# Fitting a minibinder to the loops of a flavin reductase

One histidine stood apart at this site: it sat on a strand, while the other residues lay in loops that offered a mix of hydrophobic side chains, charges and backbone. Our target was a bacterial flavin reductase family protein, and its partner was an 80-residue minibinder.

Target sequence: MTFDSRDFRHALGCFPTGVVVVTAAAGKDPMGITVNSFASVSLDPPLVLWCMDRKSSRYHTFTTAKNFTISVLGSDHKAVSVRLAKPGEHKLDGLALVATEAGPPGLADALALLECAREAVHDAGDHTIIVGRVERFTWHKTGAPLVYFRGRYGALADSG

Starting binder: MFSSLSVSEAIKKLKKQFELLAELFEDPKQIIKQFEAYTKYFIRRTEEDLGKDSEEAKEIVRKGKKLYRYFRRKYRKKIQ

Predicted starting complex, target first:
């Protein structure tokens, strides 16, 4: 493709998103990764998706894990987001976690936790789309989101 | 979350969380750090949901701290 990749990323950045951490566990010492590519897909069956960079050192782990947990990040999670976005920094040491029955933990202060079974994996250029079937979830009525816009973290303004 | 639970149910859920968190990591030092982090979260949520001055919240917090100390001691014995 002949696009200037920087210019294309700027265009994509005009679309504000939330931020999530996706966790997987293959035995002990679970791993997490920050993405902003989360989307809802279906209510019945309950499906979501997120996109995994094929060049990530953890690509195989996340594309073959039978289960993963999605933590929707709140405004207090900027440091966690930055840490787990860095290549090679996927360990969850020192983070407050909520354990799950299926294994992959969630972040304790997340706005919502979505416990997923891997439904499908689809190649999509330099990323892979991972579809999850939501088996269990929790959410909170309060809390402010972590927002990502034009390559920067931000906050949701008051609606008044 | 905690506002609909009795004291006994809240403590049972805390204990279950500690047990599951201990299965996530090999290193007892990391496991103890997880107990500490979760206990702080548990206390904050209890106080937010029930009110800091609530007698029910105070009881849950007291028992939660006692349980944390028990699990911390148990896993401290596993450090080389």
């Amino acid at each position: 493709m002949t696009f200037d990749s920087r210019d294309f990323r700027h265009a994509l950045g005009c679309f504000p998103t939330g931020v999530v951490v996706v966790t997987a566990a293959a035995g002990k010492d679970p791993m997490g990764i920050t993405v902003n590519s989360f989307a809802s897909v279906s209510l019945d069956p309950p499906l979501v998706l997120w996109c995994m960079d094929r060049k990530s050192s953890r690509y195989h782990t996340f594309t073959t894990a039978k289960n993963f947990t999605i933590s929707v990040l709140g405004s207090d999670h900027k440091a966690v987001s930055v840490r787990l976005a860095k290549p090679g920094e996927h360990k969850l040491d020192g983070l407050a976690l909520v354990a799950t029955e299926a294994g992959p933990p969630g972040l304790a202060d997340a706005l919502a936790l979505l416990e997923c079974a891997r439904e499908a994996v689809h190649d999509a250029g330099d990323h892979t789309i991972i579809v999850g079937r939501v088996e269990r979830f929790t959410w909170h009525k309060t809390g402010a989101p972590l927002v990502y816009f034009r390559g920067r973290y931000g906050a949701l303004a008051d609606s008044g | 979350m905690f506002s609909s639970l009795s004291v006994s149910e809240a403590i049972k859920k805390l204990k279950k969380q500690f047990e599951l968190l201990a299965e996530l990591f090999e290193d007892p030092k990391q496991i103890i750090k997880q107990f500490e982090a979760y206990t702080k979260y548990f206390i904050r949520r209890t106080e937010e949901d029930l009110g800091k001055d609530s007698e029910e919240a105070k009881e849950i917090v007291r028992k939660g701290k006692k349980l944390y100390r028990y699990f911390r001691r148990k896993y401290r014995k596993k450090i080389q």

Every structure and outcome here was a computational estimate, and none was measured. Each candidate was built on the best design so far, which I'll call the reference. I'll flag the target's residues as such; all others belong to the binder.

## The connecting loop and its flanking helices

We began with L24Y+F25Q+Q30D, which the model judged less likely to bind than the starting design. At the end of helix 1, Y24 gained a hydrogen bond to the backbone of target G103. But glutamine in the adjoining loop lost F25's packing against target D29, P30 and L97, and D30 on helix 2 let go of target D93, perhaps repelled by its charge. Those losses may have outweighed any gain.

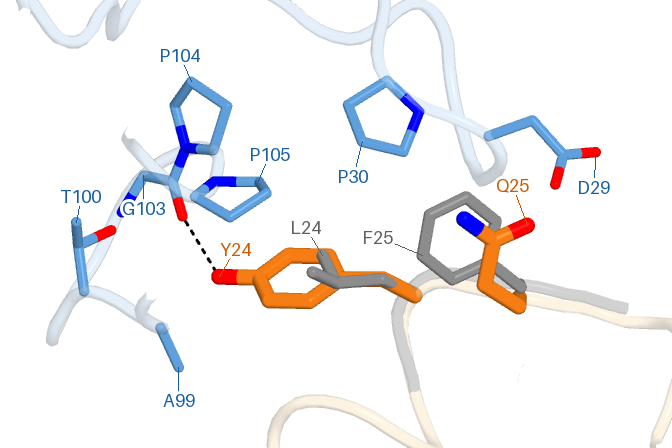
L24Y+F25Q near target D29, P30 and G103, with old side chains gray, new ones orange and target residues blue. Each close-up shows one of several predicted models, with close polar atoms joined by dashes; the text goes by what most predictions agree on, which may be fewer bonds.

E26R+Y41N+R45S also lowered the predicted chance of binding. R26 formed a salt bridge with target D29. On helix 2, however, N41 traded tyrosine's hydrogen bond to the backbone of target A108 for one to target D109, and the short S45 lost target H140. The cost plausibly lay on that helix.

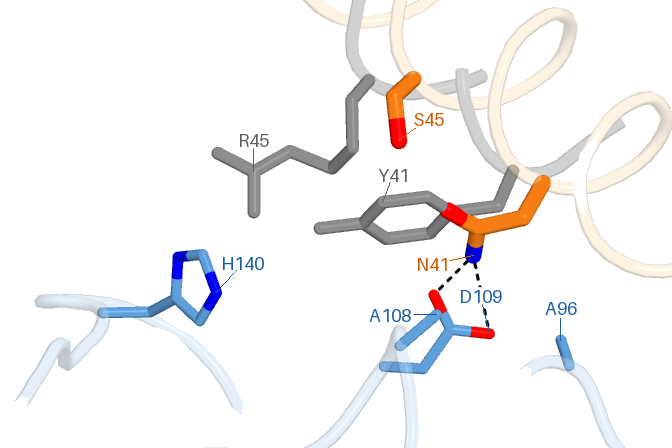
Y41N+R45S beside target A108, D109 and H140.

With L24M+F25V, binding became far less likely, by the model. L24 and F25 had together covered target P30, L97 and P105. Flexible methionine and small valine kept the patch hydrophobic, so shape may have mattered, but no reliable complex emerged to show how.

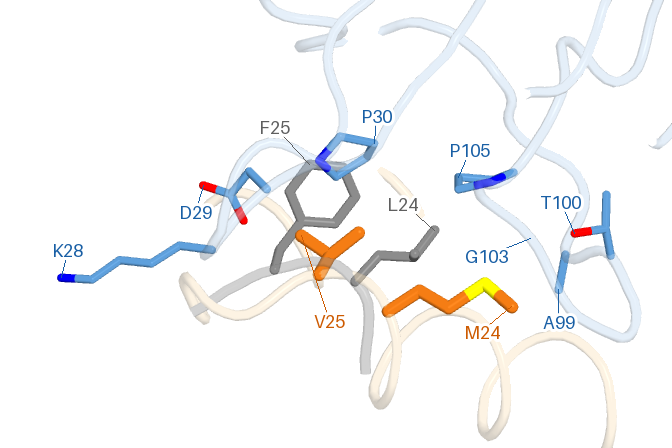
L24M+F25V with target D29, P30 and P105.

L21Y+Q30M was predicted to be much less likely to bind. L21 on helix 1 had rested against target L97 and A99, and Q30 against target D93. Tyrosine may have been too bulky for leucine's place, though the binder's position was too uncertain to tell.

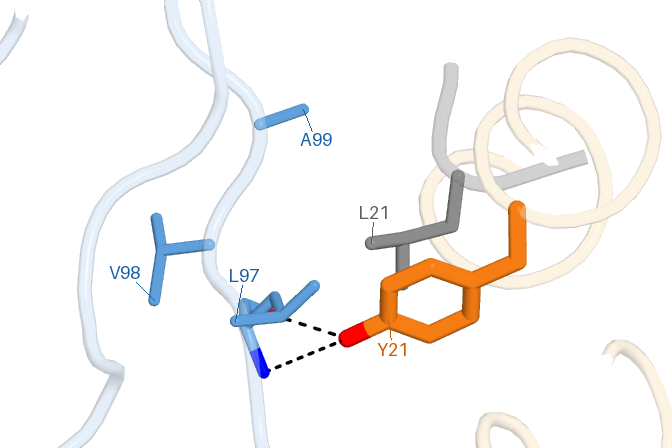
L21Y alongside target L97, V98 and A99.

Next came F25Y+E26R+Q34R, far less likely to bind in the model's estimate. It added a hydroxyl to the loop's packing ring, reversed a charge beside target K28, and removed the glutamine that had bonded to the backbone of target L95. Without a dependable structure, I couldn't separate these effects.

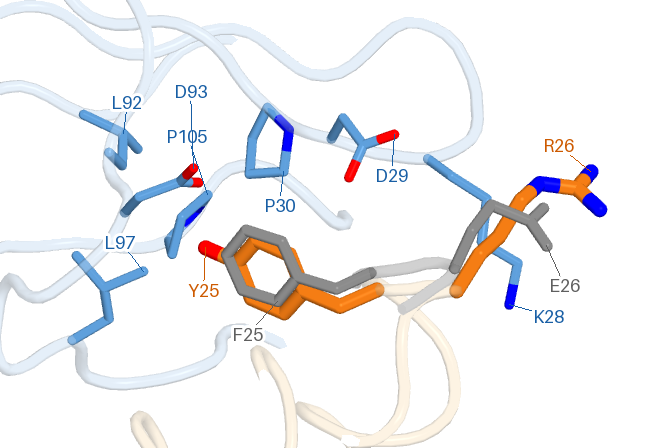
F25Y+E26R laid onto the earlier design's pose, near target K28, D29 and P30.

For K16D+L21A+Y41E, the modelled likelihood of binding fell sharply. K16 had only grazed target E101, so I suspected the others: alanine removed most of leucine's packing surface, and glutamate put an acid where Y41 had met target D109. The new contacts could not be established.

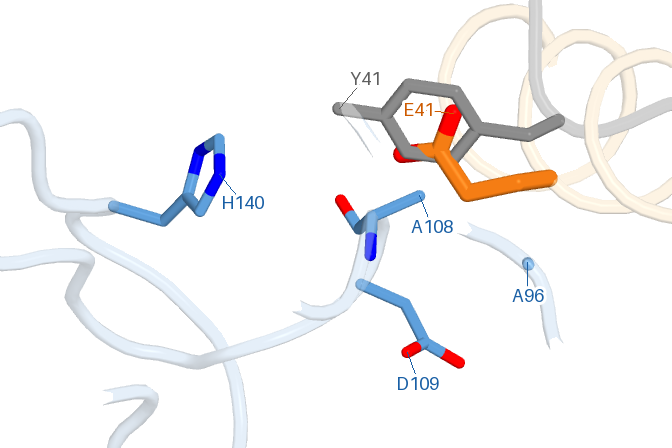
Y41E near target A96, A108 and D109.

The model rated A22T+Y41F+R45V much less likely to bind. A22 had been marginal, just brushing target K28. Phenylalanine lacked the hydroxyl for bonding to the backbone of target A108, and valine could not replace arginine's hydrogen bond to target H140. Either loss could have mattered, but the candidate found no convincing placement.

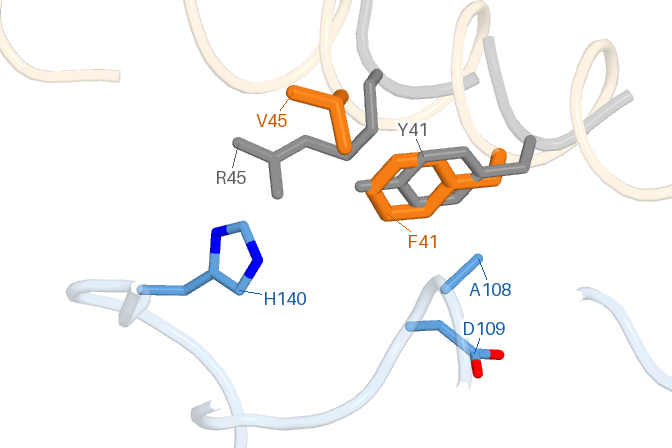
Y41F+R45V with target A108, D109 and H140.

L21A+E23Q+L24R likewise came out far less likely to bind in the prediction. It stripped helix 1 of two packing leucines and neutralized the glutamate that had paired with target K28. Lost hydrophobic contact was a reasonable guess, with no trustworthy complex to check. The starting design was still the reference.

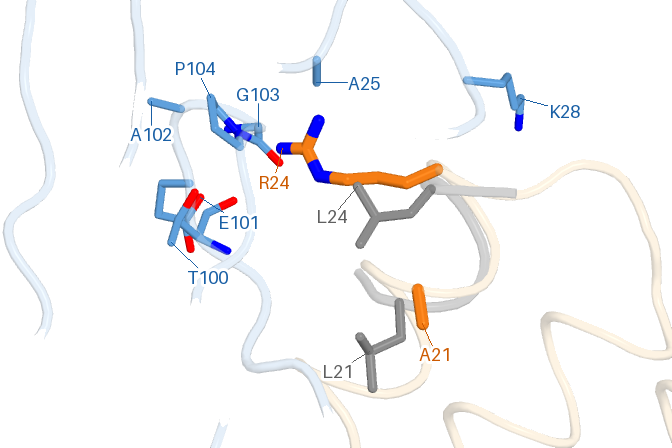
L21A+L24R laid onto the earlier design's pose, near target K28, T100 and G103.

## Along the target's loop from L92 to P105

L24Y+Q34N made the design far more likely to bind, by the model. Y24 kept leucine's backbone hydrogen bond with target D29 and its packing on target P30 and P105. It added packing on target A99 and P104, plus hydrogen bonds to the backbone of target T100 and G103. Aromatic rings sit well against prolines, and a hydroxyl can satisfy exposed backbone.

Meanwhile, the shorter N34 lost glutamine's bond to target L95. The contacts pointed toward tyrosine, although neither replacement was tested alone. Both went into the new reference.

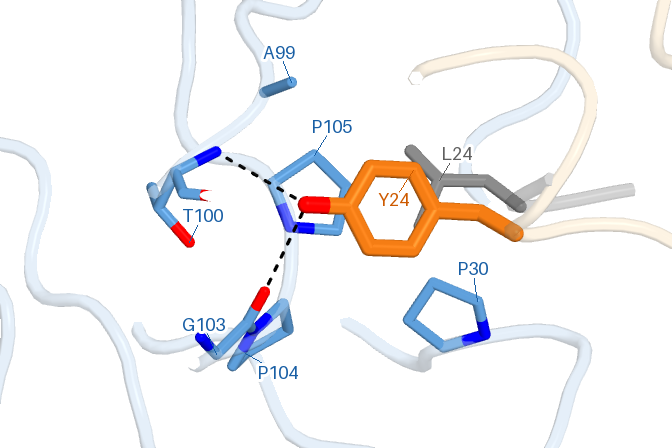
L24Y among target P30, T100, G103, P104 and P105.

A37I+Y38W left binding much less likely than for that reference, according to the model. On helix 2, A37 had lain against target L95 and A96, and Y38 against target L97. Enlarging both may have crowded this stretch, but no reliable arrangement was found.

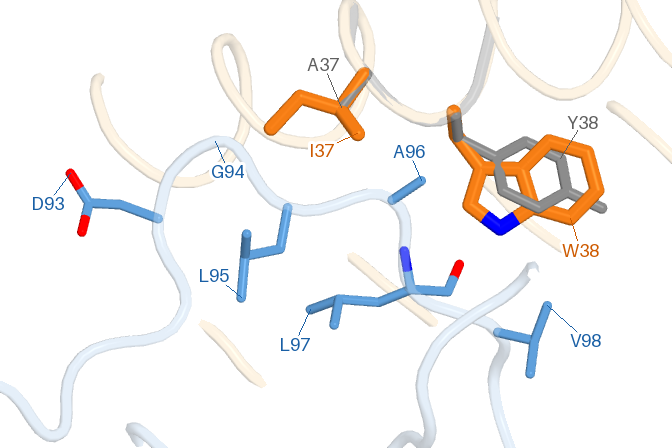
A37I+Y38W laid onto the earlier design's pose, beside target L95, A96 and L97.

E26A+N34Y was about as likely to bind as the reference, by the model, and was not kept. Y34 packed on target L92, D93 and L97 and hydrogen-bonded to that aspartate. A26 retained its backbone bond to target D29, but packing was lost there and at L21, Q30 and A37. Gains and losses may have cancelled.

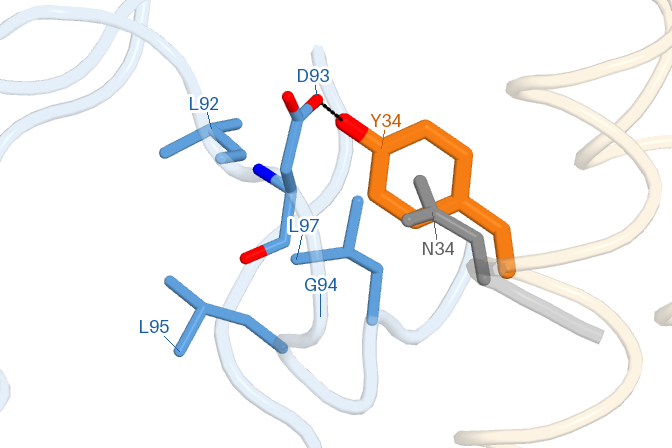
N34Y with target L92, D93 and L97.

After L20F+L21F+Y38R, the computed chance of binding dropped steeply. Both phenylalanines found hydrophobic partners, and R38 bonded to the backbone of target L97. Yet Y24 lost its packing on target A99 and its bond to target T100, suggesting that larger neighbours had disturbed its fit.

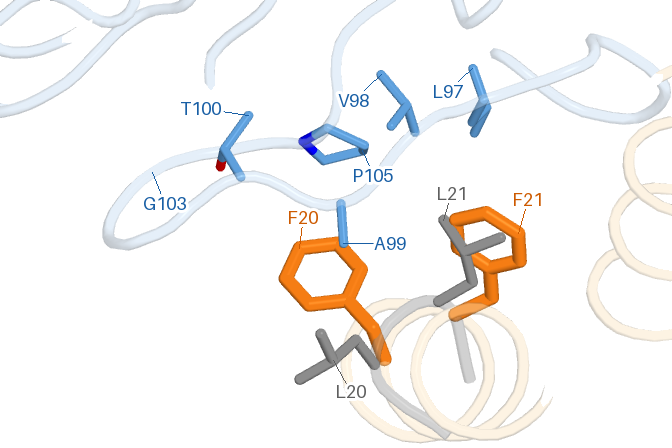
L20F+L21F near target L97, V98, A99 and P105.

Q17H+L20W+E26F was also modelled as far less likely to bind. W20 spread across target L97, V98, A99 and P105, while position 17 switched its hydrogen bond from the backbone of target A99 to that of target L97. Positions 24 and 26 both lost their backbone bonds to target D29, and L21 lost packing. The binder seemed to have shifted.

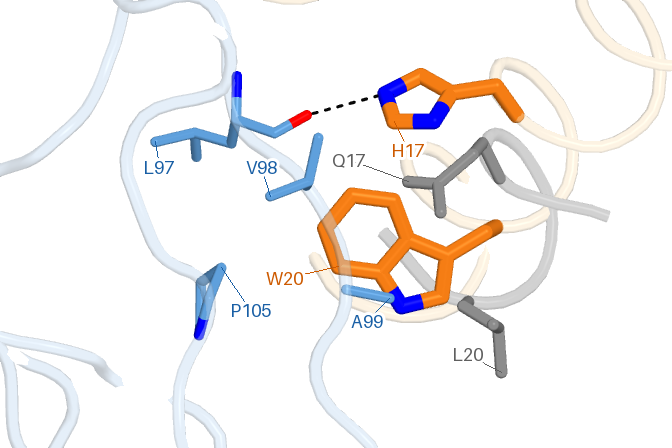
Q17H+L20W beside target L97, V98, A99 and P105.

## Around target K28, D29 and D93

The model found E23N+Q30V more likely to bind, and this candidate became the reference. E23 had by now only skimmed target K28, whereas N23 hydrogen-bonded to it through its backbone. V30 packed on target D93, as glutamine had, and E26 lost packing on target D29. These modest changes did not clearly explain the gain.

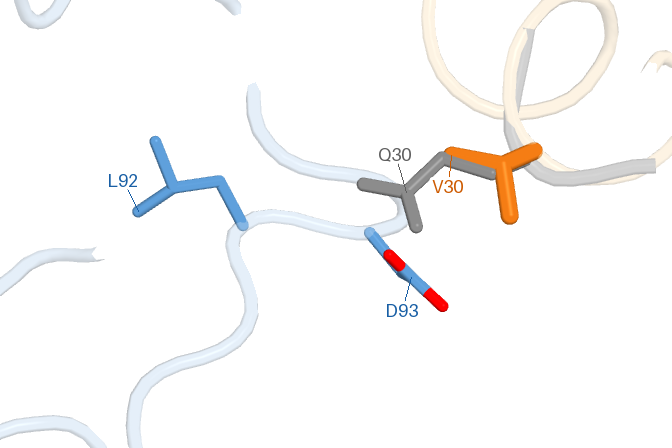
Q30V next to target L92 and D93.

With Q17R+Y24F, predicted binding became much less likely. R17 preserved the bond to the backbone of target A99. F24 still touched target P30 and P105, but lacked tyrosine's hydrogen bonds to target D29, T100 and G103. I inferred that the hydroxyl had helped seat the whole residue, although arginine could have shared the blame.

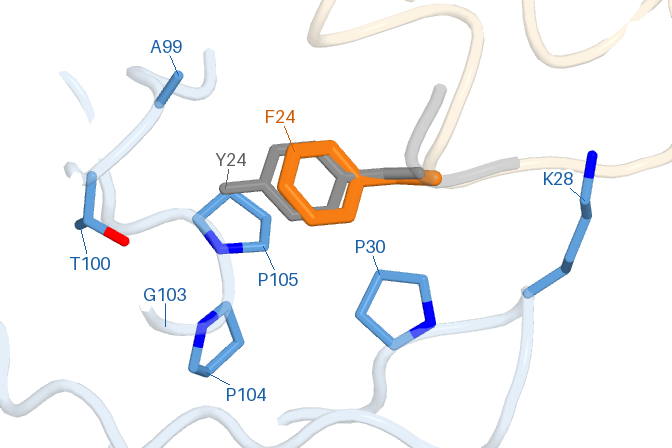
Y24F among target P30, T100, G103 and P105.

K13E+E26S+F35H raised the modelled likelihood of binding, and all three were carried forward. S26 kept the backbone bond to target D29 and added another hydrogen bond to it, while N23 lost its bond to target K28. A small hydroxyl plausibly suited the aspartate better than a second acid. Positions 13 and 35 had no stable target contact before or after, though indirect effects remained possible.

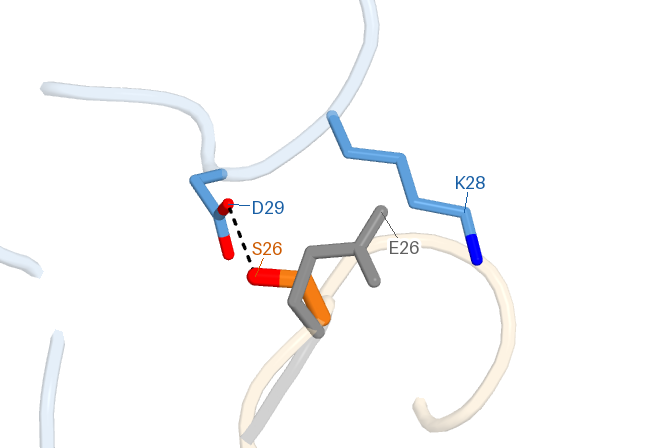
E26S beside target K28 and D29.

Y24K+F25Y was far less likely to bind than this reference, by the model. Lysine reached target G103 and P105 but lost the ring's broader packing and the bonds to target D29 and T100. Y25 also lost contact with target D29. A flexible chain seemed a poor substitute for a ring at 24.

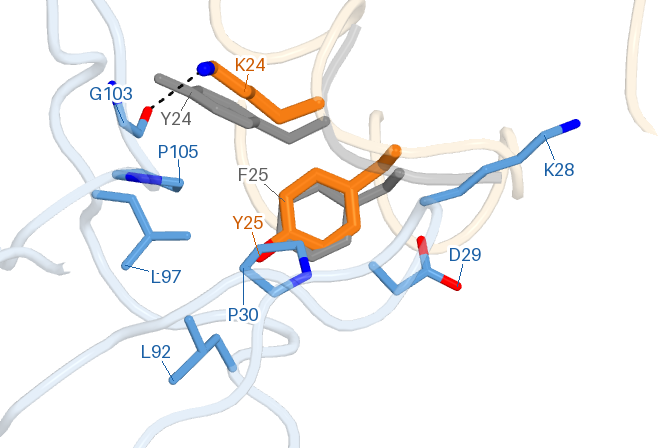
Y24K+F25Y with target D29, P30, G103 and P105.

## The loop, helix 2 and positions beyond the interface

For F25Y+Y41D+R44K, the model made binding less likely. Y25 lost target L97, and neighbouring S26 lost its bonds to target D29. D41 gave up the bond to target A108 and brought negative charge close to target D109, while K44 failed to keep arginine's salt bridge there. Either region could have contributed.

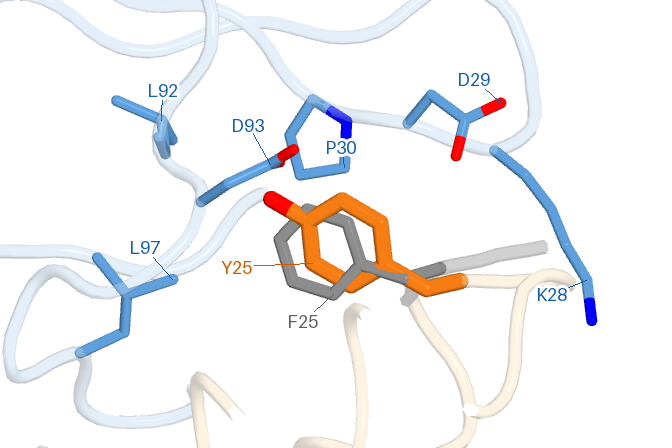
F25Y near target D29, P30 and L97.

F2L+K58L+Y70K left the predicted chance of binding essentially unchanged, so the reference stayed. Position 2 lay in the opening loop and the others on helix 3. None made lasting contact with the target in either form, which fitted the outcome.

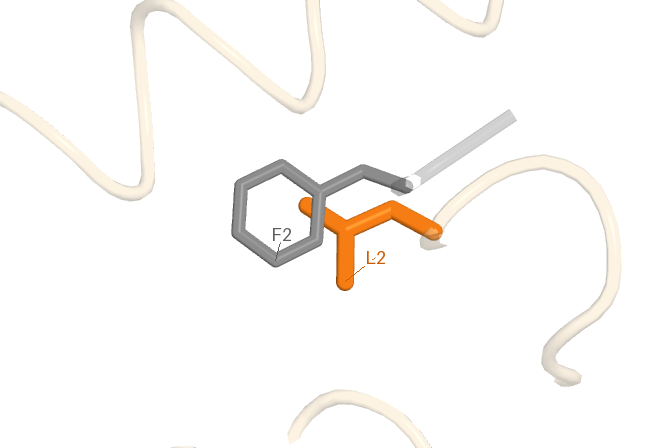
F2L, with no target residue close enough to be drawn.

## The interface as a whole

The best design carried K13E+E23N+L24Y+E26S+Q30V+Q34N+F35H. The model placed it confidently and rated it far more likely to bind than the start.

Final binder: MFSSLSVSEAIKELKKQFELLANYFSDPKVIIKNHEAYTKYFIRRTEEDLGKDSEEAKEIVRKGKKLYRYFRRKYRKKIQ

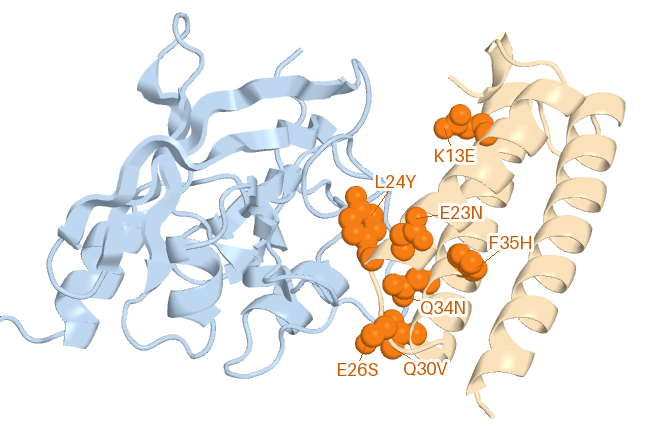
The final complex, with the target pale blue, the binder pale orange and side chains that differ from the start as orange spheres.

So what did this target want? The predictions favored tyrosine at 24, with its ring against the target's prolines and its hydroxyl reaching the backbone of target T100 and G103. Around it, they favored leucines at 20 and 21 and phenylalanine at 25 for hydrophobic packing, glutamine at 17 for the backbone of target A99, and a small hydrogen-bonding residue at 26 beside target D29.

On helix 2, the favored design had valine at 30 against target D93, asparagine at 34 bonding to the backbone of target G94, and a small alanine at 37. Tyrosine at 41 engaged target A108, and arginine at 44 paired with target D109.

Because replacements always came in groups, the warnings were inferences too. The predictions disfavored candidates that added bulk at 20, 21, 37 or 38, shrank L21, replaced F25, gave up the tyrosine at 24 or 41, or set an acid beside target D109.